# Mutating an antibody Fv against a Lactobacillus amylovorus AAA family ATPase

The target, an AAA family ATPase from Lactobacillus amylovorus: MKFLNEFKDNDAIKVITGIRRSGKTFLMNMFIDQLKDEGIQDDQIIHINFEDLAFNDLKNEMDLYKFVHEHENKEKKNYLFFDEIQNVQNWEKAIQQFSSRYGC

The starting Fv, numbered sequentially along each chain: VH: EVQLQQFGAELVKPGASVKISCKASGYTDDSATIDWVKQSHGKSLEWIGDIIPEDGVPVYNQKFKGKATLTVDKSSSTAYMELRSLTSEDTAIYYCARKYNFALDHWGQGTSVTVSS VL: DIVMTQSPSSLSVSAGEKVTMSCKSSQSLYLELRKITELAWYQQKPGQPPKLLISGASTRESGVPDRFTGSGSGTDFTLTISSVQAEDLAVYYCQNNYFLRITFGAGTKLELK

The two are predicted to dock like this:
């Protein structure tokens, strides 16, 4: 069993990869709660857990890019939280594009 | 006001390809997509795929991968769909539509494609 | 893919009557991320492209008469026309946009006596 724990930190993008544990999800939810306490609105936050079967159709970088594009706040800064993204083909390419589009 | 302009009818032979166009006007929001929908003679609607006009990124219905290719020419505000290796099963009306806020809120008039030997 | 099942396949009613039609999805269309239901209803009159009536299961599009009401949640949805008029002769389609994969129901044809 591979264990990968990667936490990419930029103002708008948090990525967690590797074997899922309740502590990682809790940490990510704490970041989200802090943003909400700072006045960030729910429609500025895109939080996807890729182990959720509801997201099973996001299979590659293009699917992920389109999903984020459709659900972004068009007027305010967006914050992206991806839990267990390793199942998305070429996900690193999408993260690079998101860093350019949504980074500070 | 958003308008999507489609033209005409296409009569094509089996095995050929066809490229149909959808010209957008009044389009003011970068967050919309152009979607393509097939309707076979009095049948239900089938989604083919969509494309983001801003950067040309397509997503396809799995059924139409290899059949349809979606492109955009930003300078002319025109989306294109190419259908290849045509068979009689491809005979249908093909609509383009704008997707905004998770619904297809503006539709073109459709292009009729007839594949006959 | 999400299967959208519409019933009945056709309805024949008199002008002024109330009409309801059903749309059922094979799984929930509720998107927790945005707390919305990704279900739309379209009207297609003969010889015309579809026209959006309802988005988000219940949000009436601008210019759509008040007699059209979308309702339901989860997997079960209803389009209601409170007093059918002659101009409502059409096929009505439900559609999901859940996870970027659009599928349509087979339609309900509304006929006037």
């Amino acid at each position: 069993m591979k264990f990968l724990n990667e936490f990419k930190d930029n103002d708008a993008i948090k990525v967690i990869t590797g074997i899922r544990r309740s502590g990682k999800t809790f940490l990510m939810n704490m970041f989200i709660d802090q943003l909400k306490d700072e006045g960030i609105q729910d429609d500025q936050i895109i939080h996807i857990n890729f182990e959720d079967l509801a997201f099973n159709d996001l299979k590659n970088e293009m699917d992920l890019y389109k999903f984020v594009h459709e659900h972004e706040n068009k007027e305010k800064k967006n914050y992206l939280f991806f839990d267990e993204i390793q199942n998305v083909q070429n996900w690193e390419k999408a993260i690079q594009q998101f860093s350019s589009r949504y980074g500070c | 006001e958003v308008q999507l302009q489609q033209f005409g009818a296409e009569l094509v032979k089996p095995g050929a390809s066809v490229k149909i166009s959808c010209k957008a006007s009044g389009y003011t929001d970068d967050s919309a997509t152009i979607d393509w929908v097939k309707q076979s003679h009095g049948k239900s609607l089938e989604w083919i795929g969509d494309i983001i006009p801003e950067d040309g990124v397509p997503v396809y219905n799995q059924k139409f991968k290899g059949k349809a290719t979606l492109t955009v020419d930003k300078s002319s505000s025109t989306a294109y769909m190419e259908l290849r290796s045509l068979t009689s099963e491809d005979t249908a009306i093909y609509y383009c539509a704008r997707k905004y806020n998770f619904a297809l809120d503006h539709w073109g008039q459709g292009t009729s494609v007839t594949v006959s030997s | 893919d999400i299967v959208m099942t519409q019933s009945p396949s056709s309805l024949s009613v008199s002008a002024g009557e109330k009409v309801t039609m059903s749309c059922k999805s094979s799984q929930s269309l509720y998107l927790e991320l945005r707390k919305i239901t990704e279900l739309a209803w379209y009207q297609q009159k003969p010889g015309q492209p579809p026209k959006l009536l309802i988005s988000g299961a219940s949000t009436r599009e601008s210019g759509v008469p008040d007699r059209f009401t979308g309702s339901g949640s989860g997997t079960d949805f209803t389009l209601t026309i409170s007093s059918v008029q002659a101009e409502d002769l059409a096929v009505y389609y439900c559609q999901n946009n859940y996870f970027l994969r659009i599928t349509f129901g087979a339609g309900t044809k509304l006929e006037l006596k």

All structures and binding outcomes here are computed, and none has been checked by experiment.

## VH Asp50Met

Is VH Asp50Met positive, negative or null for predicted affinity? Negative, most likely. VH Asp50 forms a salt bridge with target Lys66, although it also sits near the like charge of target Glu70. With methionine, the complex has no reliable pose. Losing the bridge probably costs more than relieving the repulsion gains.

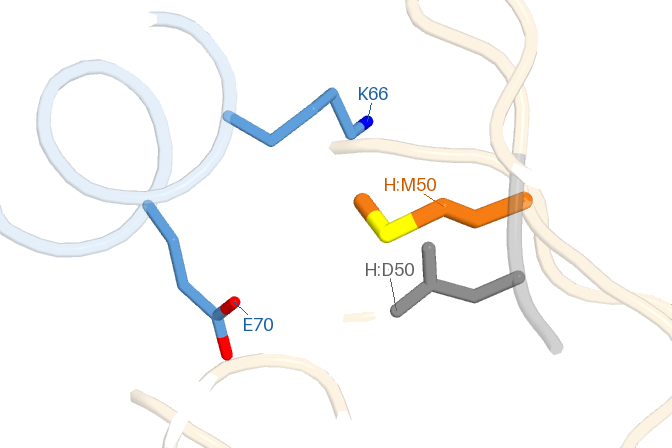
VH Asp50Met beside target Lys66 and Glu70, with the old side chain gray, the new one orange and target residues blue. Throughout, dashed lines are the polar contacts of just the one model drawn; the text follows the consensus of the predictions, so the two can differ.

## VL Leu33Asp

Can VL Leu33Asp out-bind the parent sequence? No, it is predicted to fall short. This CDR-L1 leucine rests against target Ile46, Phe67 and His71, and the variant cannot be placed with confidence. A largely hydrophobic patch is presumably a poor home for a carboxylate, which must shed water to enter.

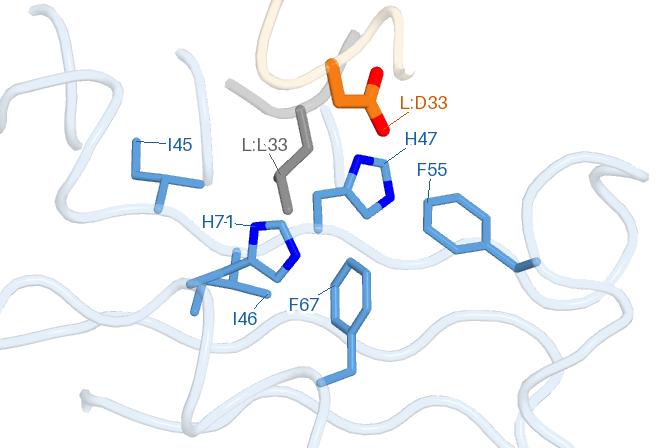
VL Leu33Asp near target Ile46, Phe67 and His71.

## VL Phe99Gln

So if I introduce VL Phe99Gln, does predicted binding go down? No, it holds steady. In CDR-L3, the phenylalanine lies against target Ala54, Phe55 and Phe67. Glutamine instead hydrogen-bonds to the backbone of target Ala54 and touches Asp57, apparently a fair exchange. The parent sequence keeps phenylalanine.

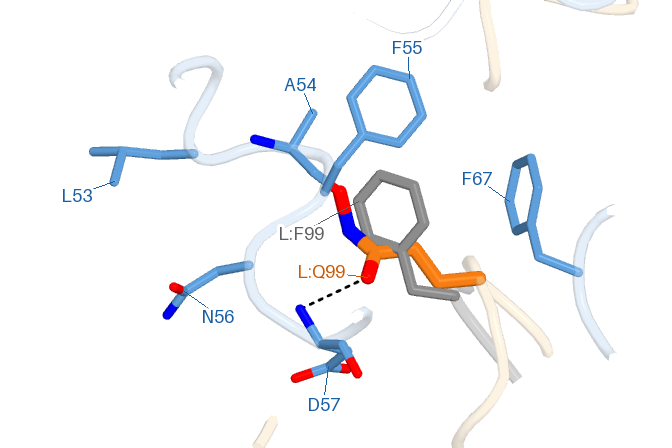
VL Phe99Gln with target Ala54, Phe55, Asp57 and Phe67.

## VL Glu38Gly

If VL Glu38Gly were built, would it beat the parent sequence? Probably not; the two are predicted to be even. The glutamate only grazes target His71, so there seems little to lose. Glycine makes no lasting contact, and VL Leu31 also leaves that histidine. The mutation is not kept.

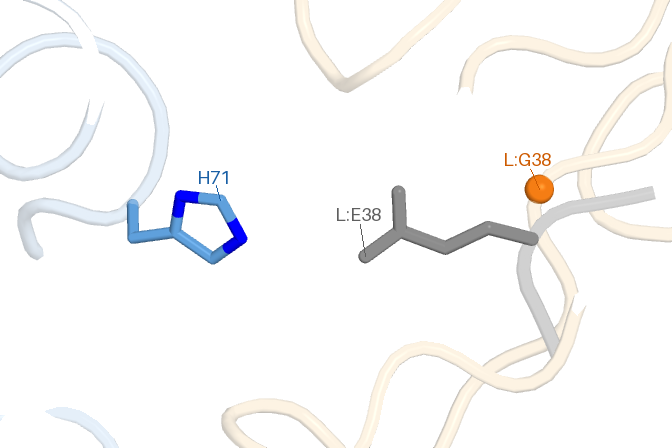
VL Glu38Gly near target His71.

## VH Ile52Tyr + VL Phe99Trp

How would you rate VH Ile52Tyr + VL Phe99Trp for predicted affinity? Negative, most likely. VH Ile52 sits against target Tyr65 and His69, while VL Phe99 meets two target phenylalanines. With both enlarged, no dependable pose emerges. Crowding is plausible, but we cannot blame either mutation alone.

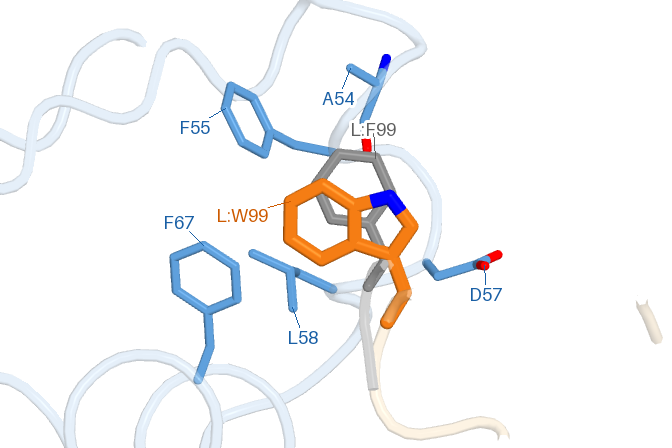
VL Phe99Trp, one of the pair, near target Ala54, Phe55 and Phe67.

## VH Ile52Gln + VH Val59Glu

Can VH Ile52Gln + VH Val59Glu out-bind the parent sequence? No, modelled binding is weaker. VH Val59 touches target Lys66, so glutamate might look attractive there, yet the variant's pose is uncertain. Making two hydrophobic CDR-H2 contacts polar may sacrifice too much packing, though their effects are not separated.

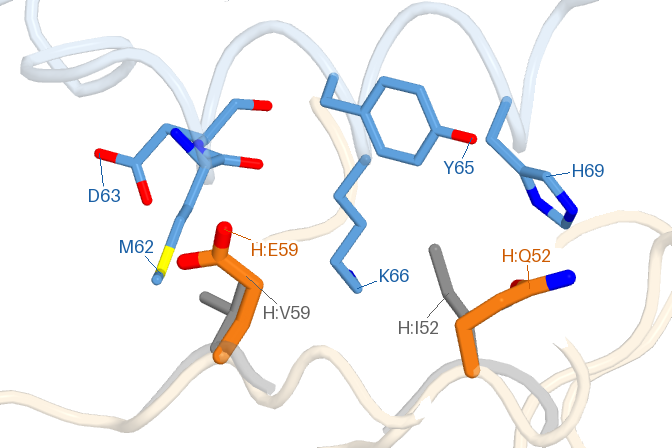
VH Ile52Gln + VH Val59Glu laid onto the parent's pose, near target Tyr65, Lys66 and His69.

## VL Phe99Tyr

If I introduce VL Phe99Tyr, does predicted binding go down? Yes, it drops. Just one hydroxyl is added to the ring that meets target Ala54, Phe55 and Phe67, but no convincing pose remains. Since glutamine is tolerated, polarity alone is an unlikely cause. Perhaps the rigid ring holds its hydroxyl where it cannot fit.

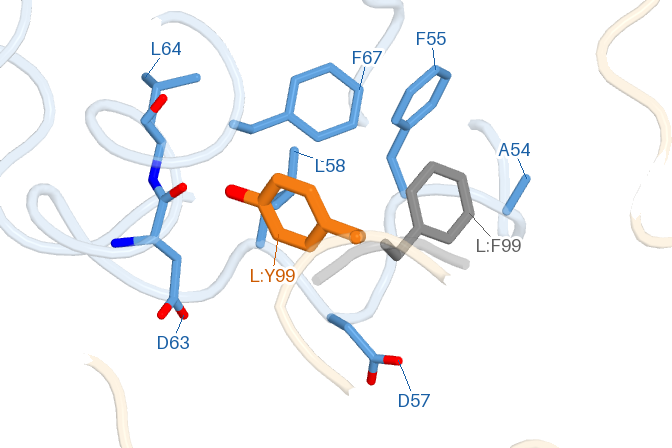
VL Phe99Tyr laid onto the parent's pose, near target Phe55, Leu58 and Phe67.

## VL Phe99Tyr + VL Leu100Phe

Assuming VL Phe99Tyr + VL Leu100Phe were built, would it bind better than the parent sequence? Probably not; it is expected to fall short. VL Leu100 contacts target Asp63 and Lys66, whereas the variant cannot be placed reliably. The tyrosine is already unfavorable alone, so we learn only that a neighboring phenylalanine fails to rescue it.

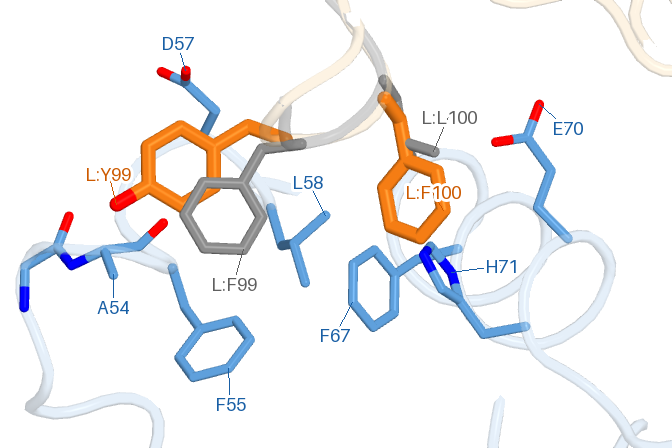
VL Phe99Tyr + VL Leu100Phe laid onto the parent's pose, near target Phe55, Leu58 and Phe67.

## VH Glu54Arg

Is VH Glu54Arg positive, negative or null for predicted affinity? Positive, most likely, and it enters the parent sequence. Glutamate forms a salt bridge with target Arg101. Arginine instead pairs with target Glu72, hydrogen-bonds to Tyr65 and His69, and lies against Arg101 despite their like charges.

Meanwhile, VH Asp30 takes over the bridge to target Arg101, and VL Leu100 reaches target Leu58. The wider network probably outweighs the repulsion, so an existing salt bridge need not be a position's best use.

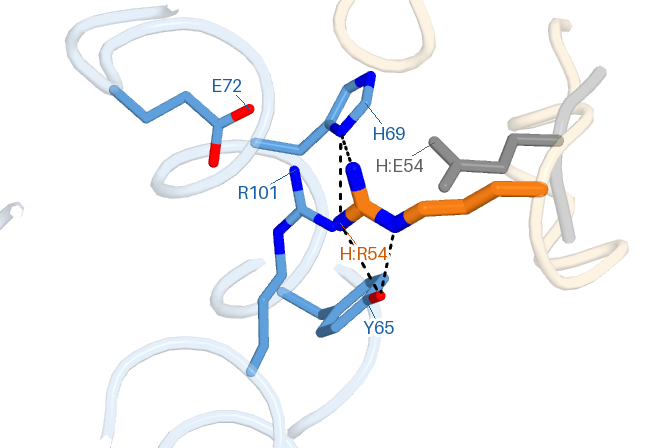
VH Glu54Arg among target Tyr65, His69, Glu72 and Arg101.

## VH Val59Ala

Can VH Val59Ala out-bind this new parent sequence? No, the prediction is a tie, and valine stays. Alanine still touches target Lys66, suggesting that a small side chain suffices. Changes elsewhere seem to cancel: VL Asn97 gains a hydrogen bond to target Glu70, while VL Arg34 loses one to the backbone of target Ile45.

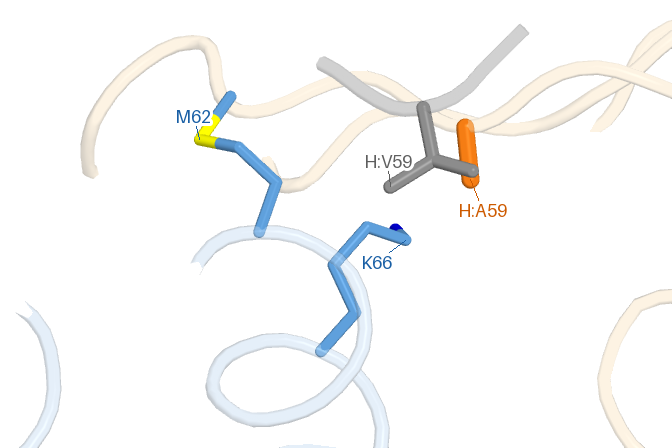
VH Val59Ala near target Met62 and Lys66.

## VH Ser31Lys

So if I introduce VH Ser31Lys, does computed binding go down? No, it holds steady, and serine stays. Both residues lean on target Lys74. Backbone hydrogen bonding shifts from target His69 to Lys74, apparently without net benefit.

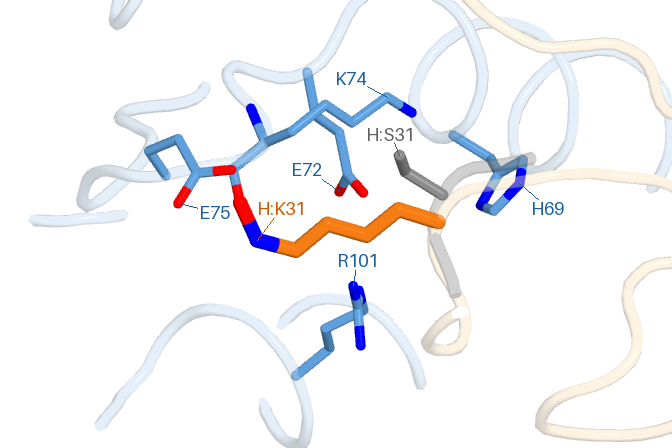
VH Ser31Lys near target His69 and Lys74.

## VH Phe102Tyr

If VH Phe102Tyr were built, would it beat the parent sequence? Most likely yes, according to the prediction, and it is carried forward. The CDR-H3 phenylalanine rests on target His71. Tyrosine preserves that contact, adds a hydrogen bond to the histidine and reaches target Glu70. These gains plausibly outweigh the contacts lost between VL Leu31 and target His71 and between VL Leu33 and target Ile46.

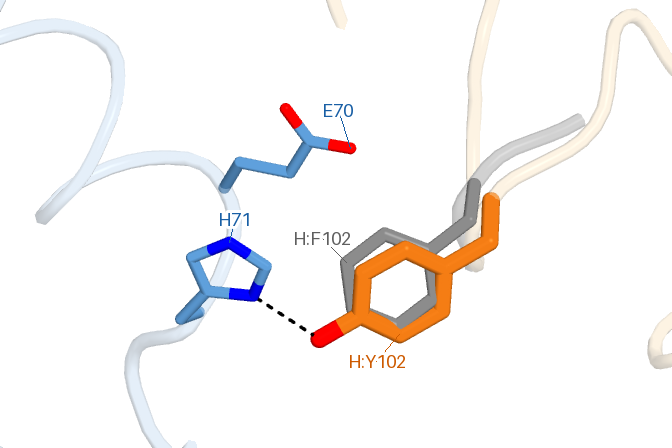
VH Phe102Tyr beside target Glu70 and His71.

## VL Leu100Val

How would you rate VL Leu100Val for predicted affinity? Positive, most likely, and the parent sequence adopts it. At this stage, leucine touches only target Asp63. Valine meets target Leu58, Asp63, Lys66 and Phe67, and its backbone hydrogen-bonds to Lys66. The shorter side chain may let CDR-L3 settle closer. VL Leu31 and Leu33 also recover their lost contacts, although VH Tyr102 gives up its new ones.

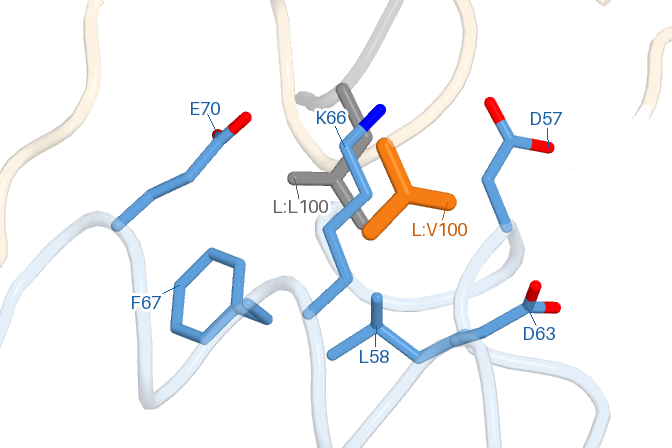
VL Leu100Val among target Leu58, Asp63, Lys66 and Phe67.

## VH Ile52Asp

Can VH Ile52Asp out-bind the parent sequence? No, it is predicted to fall far short. Isoleucine's packing against target Tyr65 and His69 gives way to hydrogen bonds with both and a salt bridge with target Arg101.

That sounds favorable, but the neighbors suffer. VH Arg54 loses its hydrogen bond to target Tyr65, VH Asp55 stops packing against that ring, and VH Val57 leaves target Met62. The new polar bonds probably cannot repay the cost of desolvating a charge and loosening CDR-H2's fit.

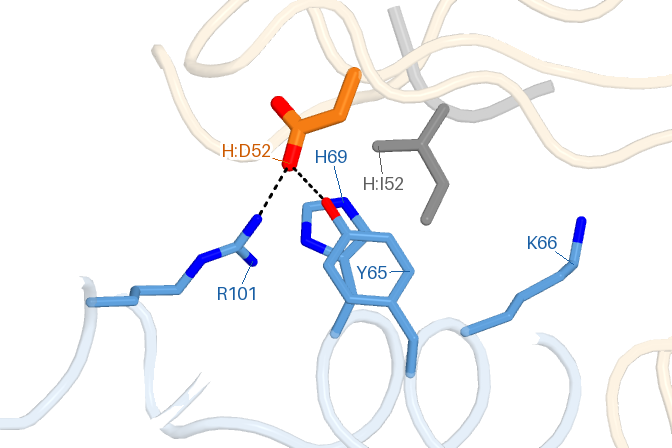
VH Ile52Asp near target Tyr65, His69 and Arg101.

## VL Asn97Ile

If I introduce VL Asn97Ile, does predicted binding go down? No, it stays about level, and asparagine remains. Asparagine only brushes target Glu70, and isoleucine finds no steady partner. VH Tyr102 regains its hydrogen bond to target His71, but without a clear payoff.

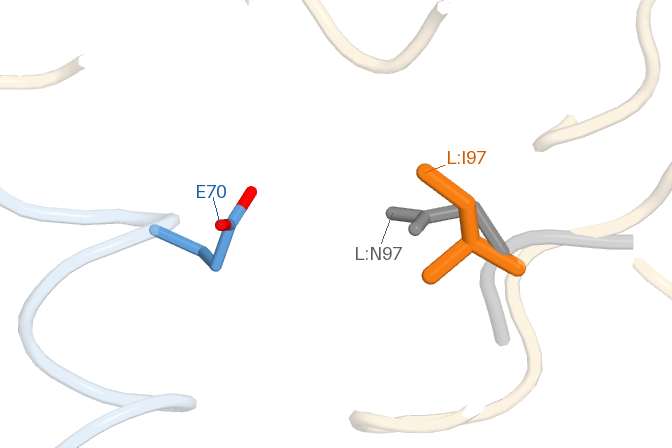
VL Asn97Ile near target Glu70.

## VL Tyr98Leu + VL Phe99Gln

Assuming VL Tyr98Leu + VL Phe99Gln were built, would it beat the parent sequence? Most likely, yes; predicted binding improves, and both mutations are kept. VL position 98 hardly meets the target with either residue. VL Gln99 gives up phenylalanine's contacts with target Leu58 and Phe67 but stays against Ala54 and Phe55. It also hydrogen-bonds to the target backbone at Leu53, Ala54, Asn56 and Asp57, and to the Asn56 side chain.

An amide both donates and accepts hydrogen bonds, which suits an exposed loop. Yet glutamine alone only ties in the starting design, so the gain may depend on VL Leu98 or on mutations adopted since, such as the adjacent VL Val100.

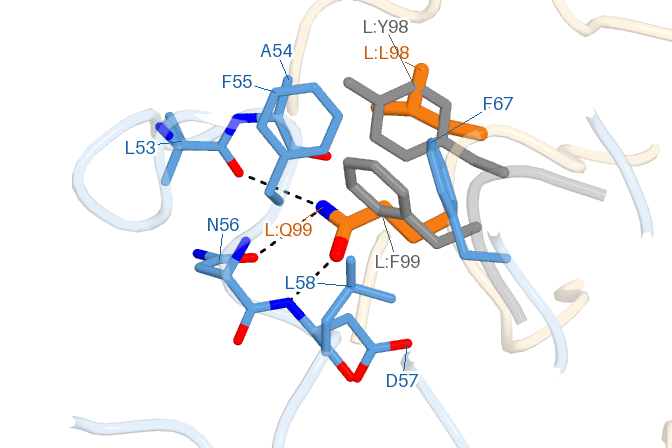
VL Tyr98Leu + VL Phe99Gln beside target Leu53 through Leu58 and Phe67.

## VH Tyr100Arg

Is VH Tyr100Arg positive, negative or null for predicted affinity? Null, most likely, so tyrosine stays. Although this position is in CDR-H3, neither side chain holds a contact with the target, which probably explains the indifference.

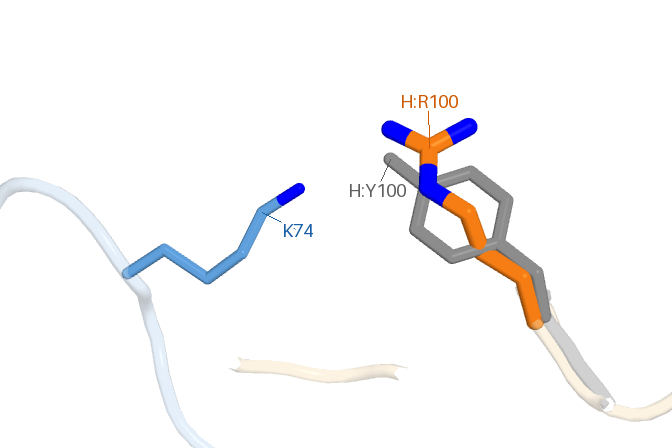
VH Tyr100Arg with target Lys74.

## What the predictions favor

The best design carries VH Glu54Arg + VH Phe102Tyr + VL Tyr98Leu + VL Phe99Gln + VL Leu100Val: VH: EVQLQQFGAELVKPGASVKISCKASGYTDDSATIDWVKQSHGKSLEWIGDIIPRDGVPVYNQKFKGKATLTVDKSSSTAYMELRSLTSEDTAIYYCARKYNYALDHWGQGTSVTVSS VL: DIVMTQSPSSLSVSAGEKVTMSCKSSQSLYLELRKITELAWYQQKPGQPPKLLISGASTRESGVPDRFTGSGSGTDFTLTISSVQAEDLAVYYCQNNLQVRITFGAGTKLELK

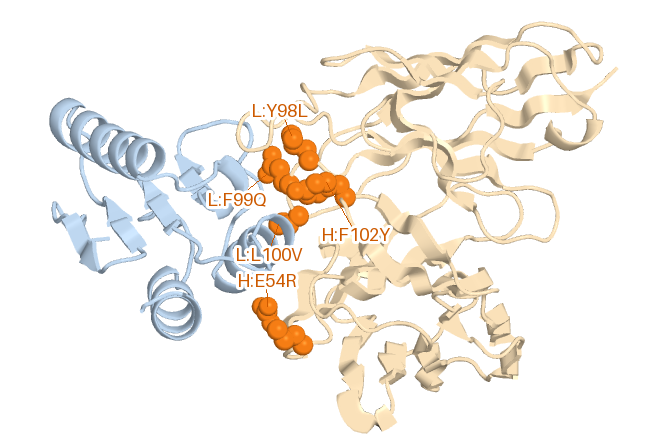
The whole final complex, with the target pale blue, the binder pale orange and the mutated side chains as orange spheres.

This design is predicted to bind far better than the start, with moderate confidence in its modelled interface.

Along the target helix from Met62 to His71, the predictions favor well-fitted hydrophobic and aromatic side chains: VH Ile52, VH Tyr102, VL Leu33 and the compact VL Val100. Around them, they favor polar groups with definite partners: VH Asp50 for target Lys66, VH Arg54 for target Glu72, and VL Gln99, alongside VL Leu98 and Val100, for the target's Leu53 to Asp57 loop. VL Arg34 and Arg101 also make polar contacts, though no variant tests them.

The predictions argue against aspartate at VH 52 or VL 33, against losing the VH Asp50 salt bridge, and against rings larger than phenylalanine at VL 99. They show little reward for lone mutations at positions that scarcely reach the target.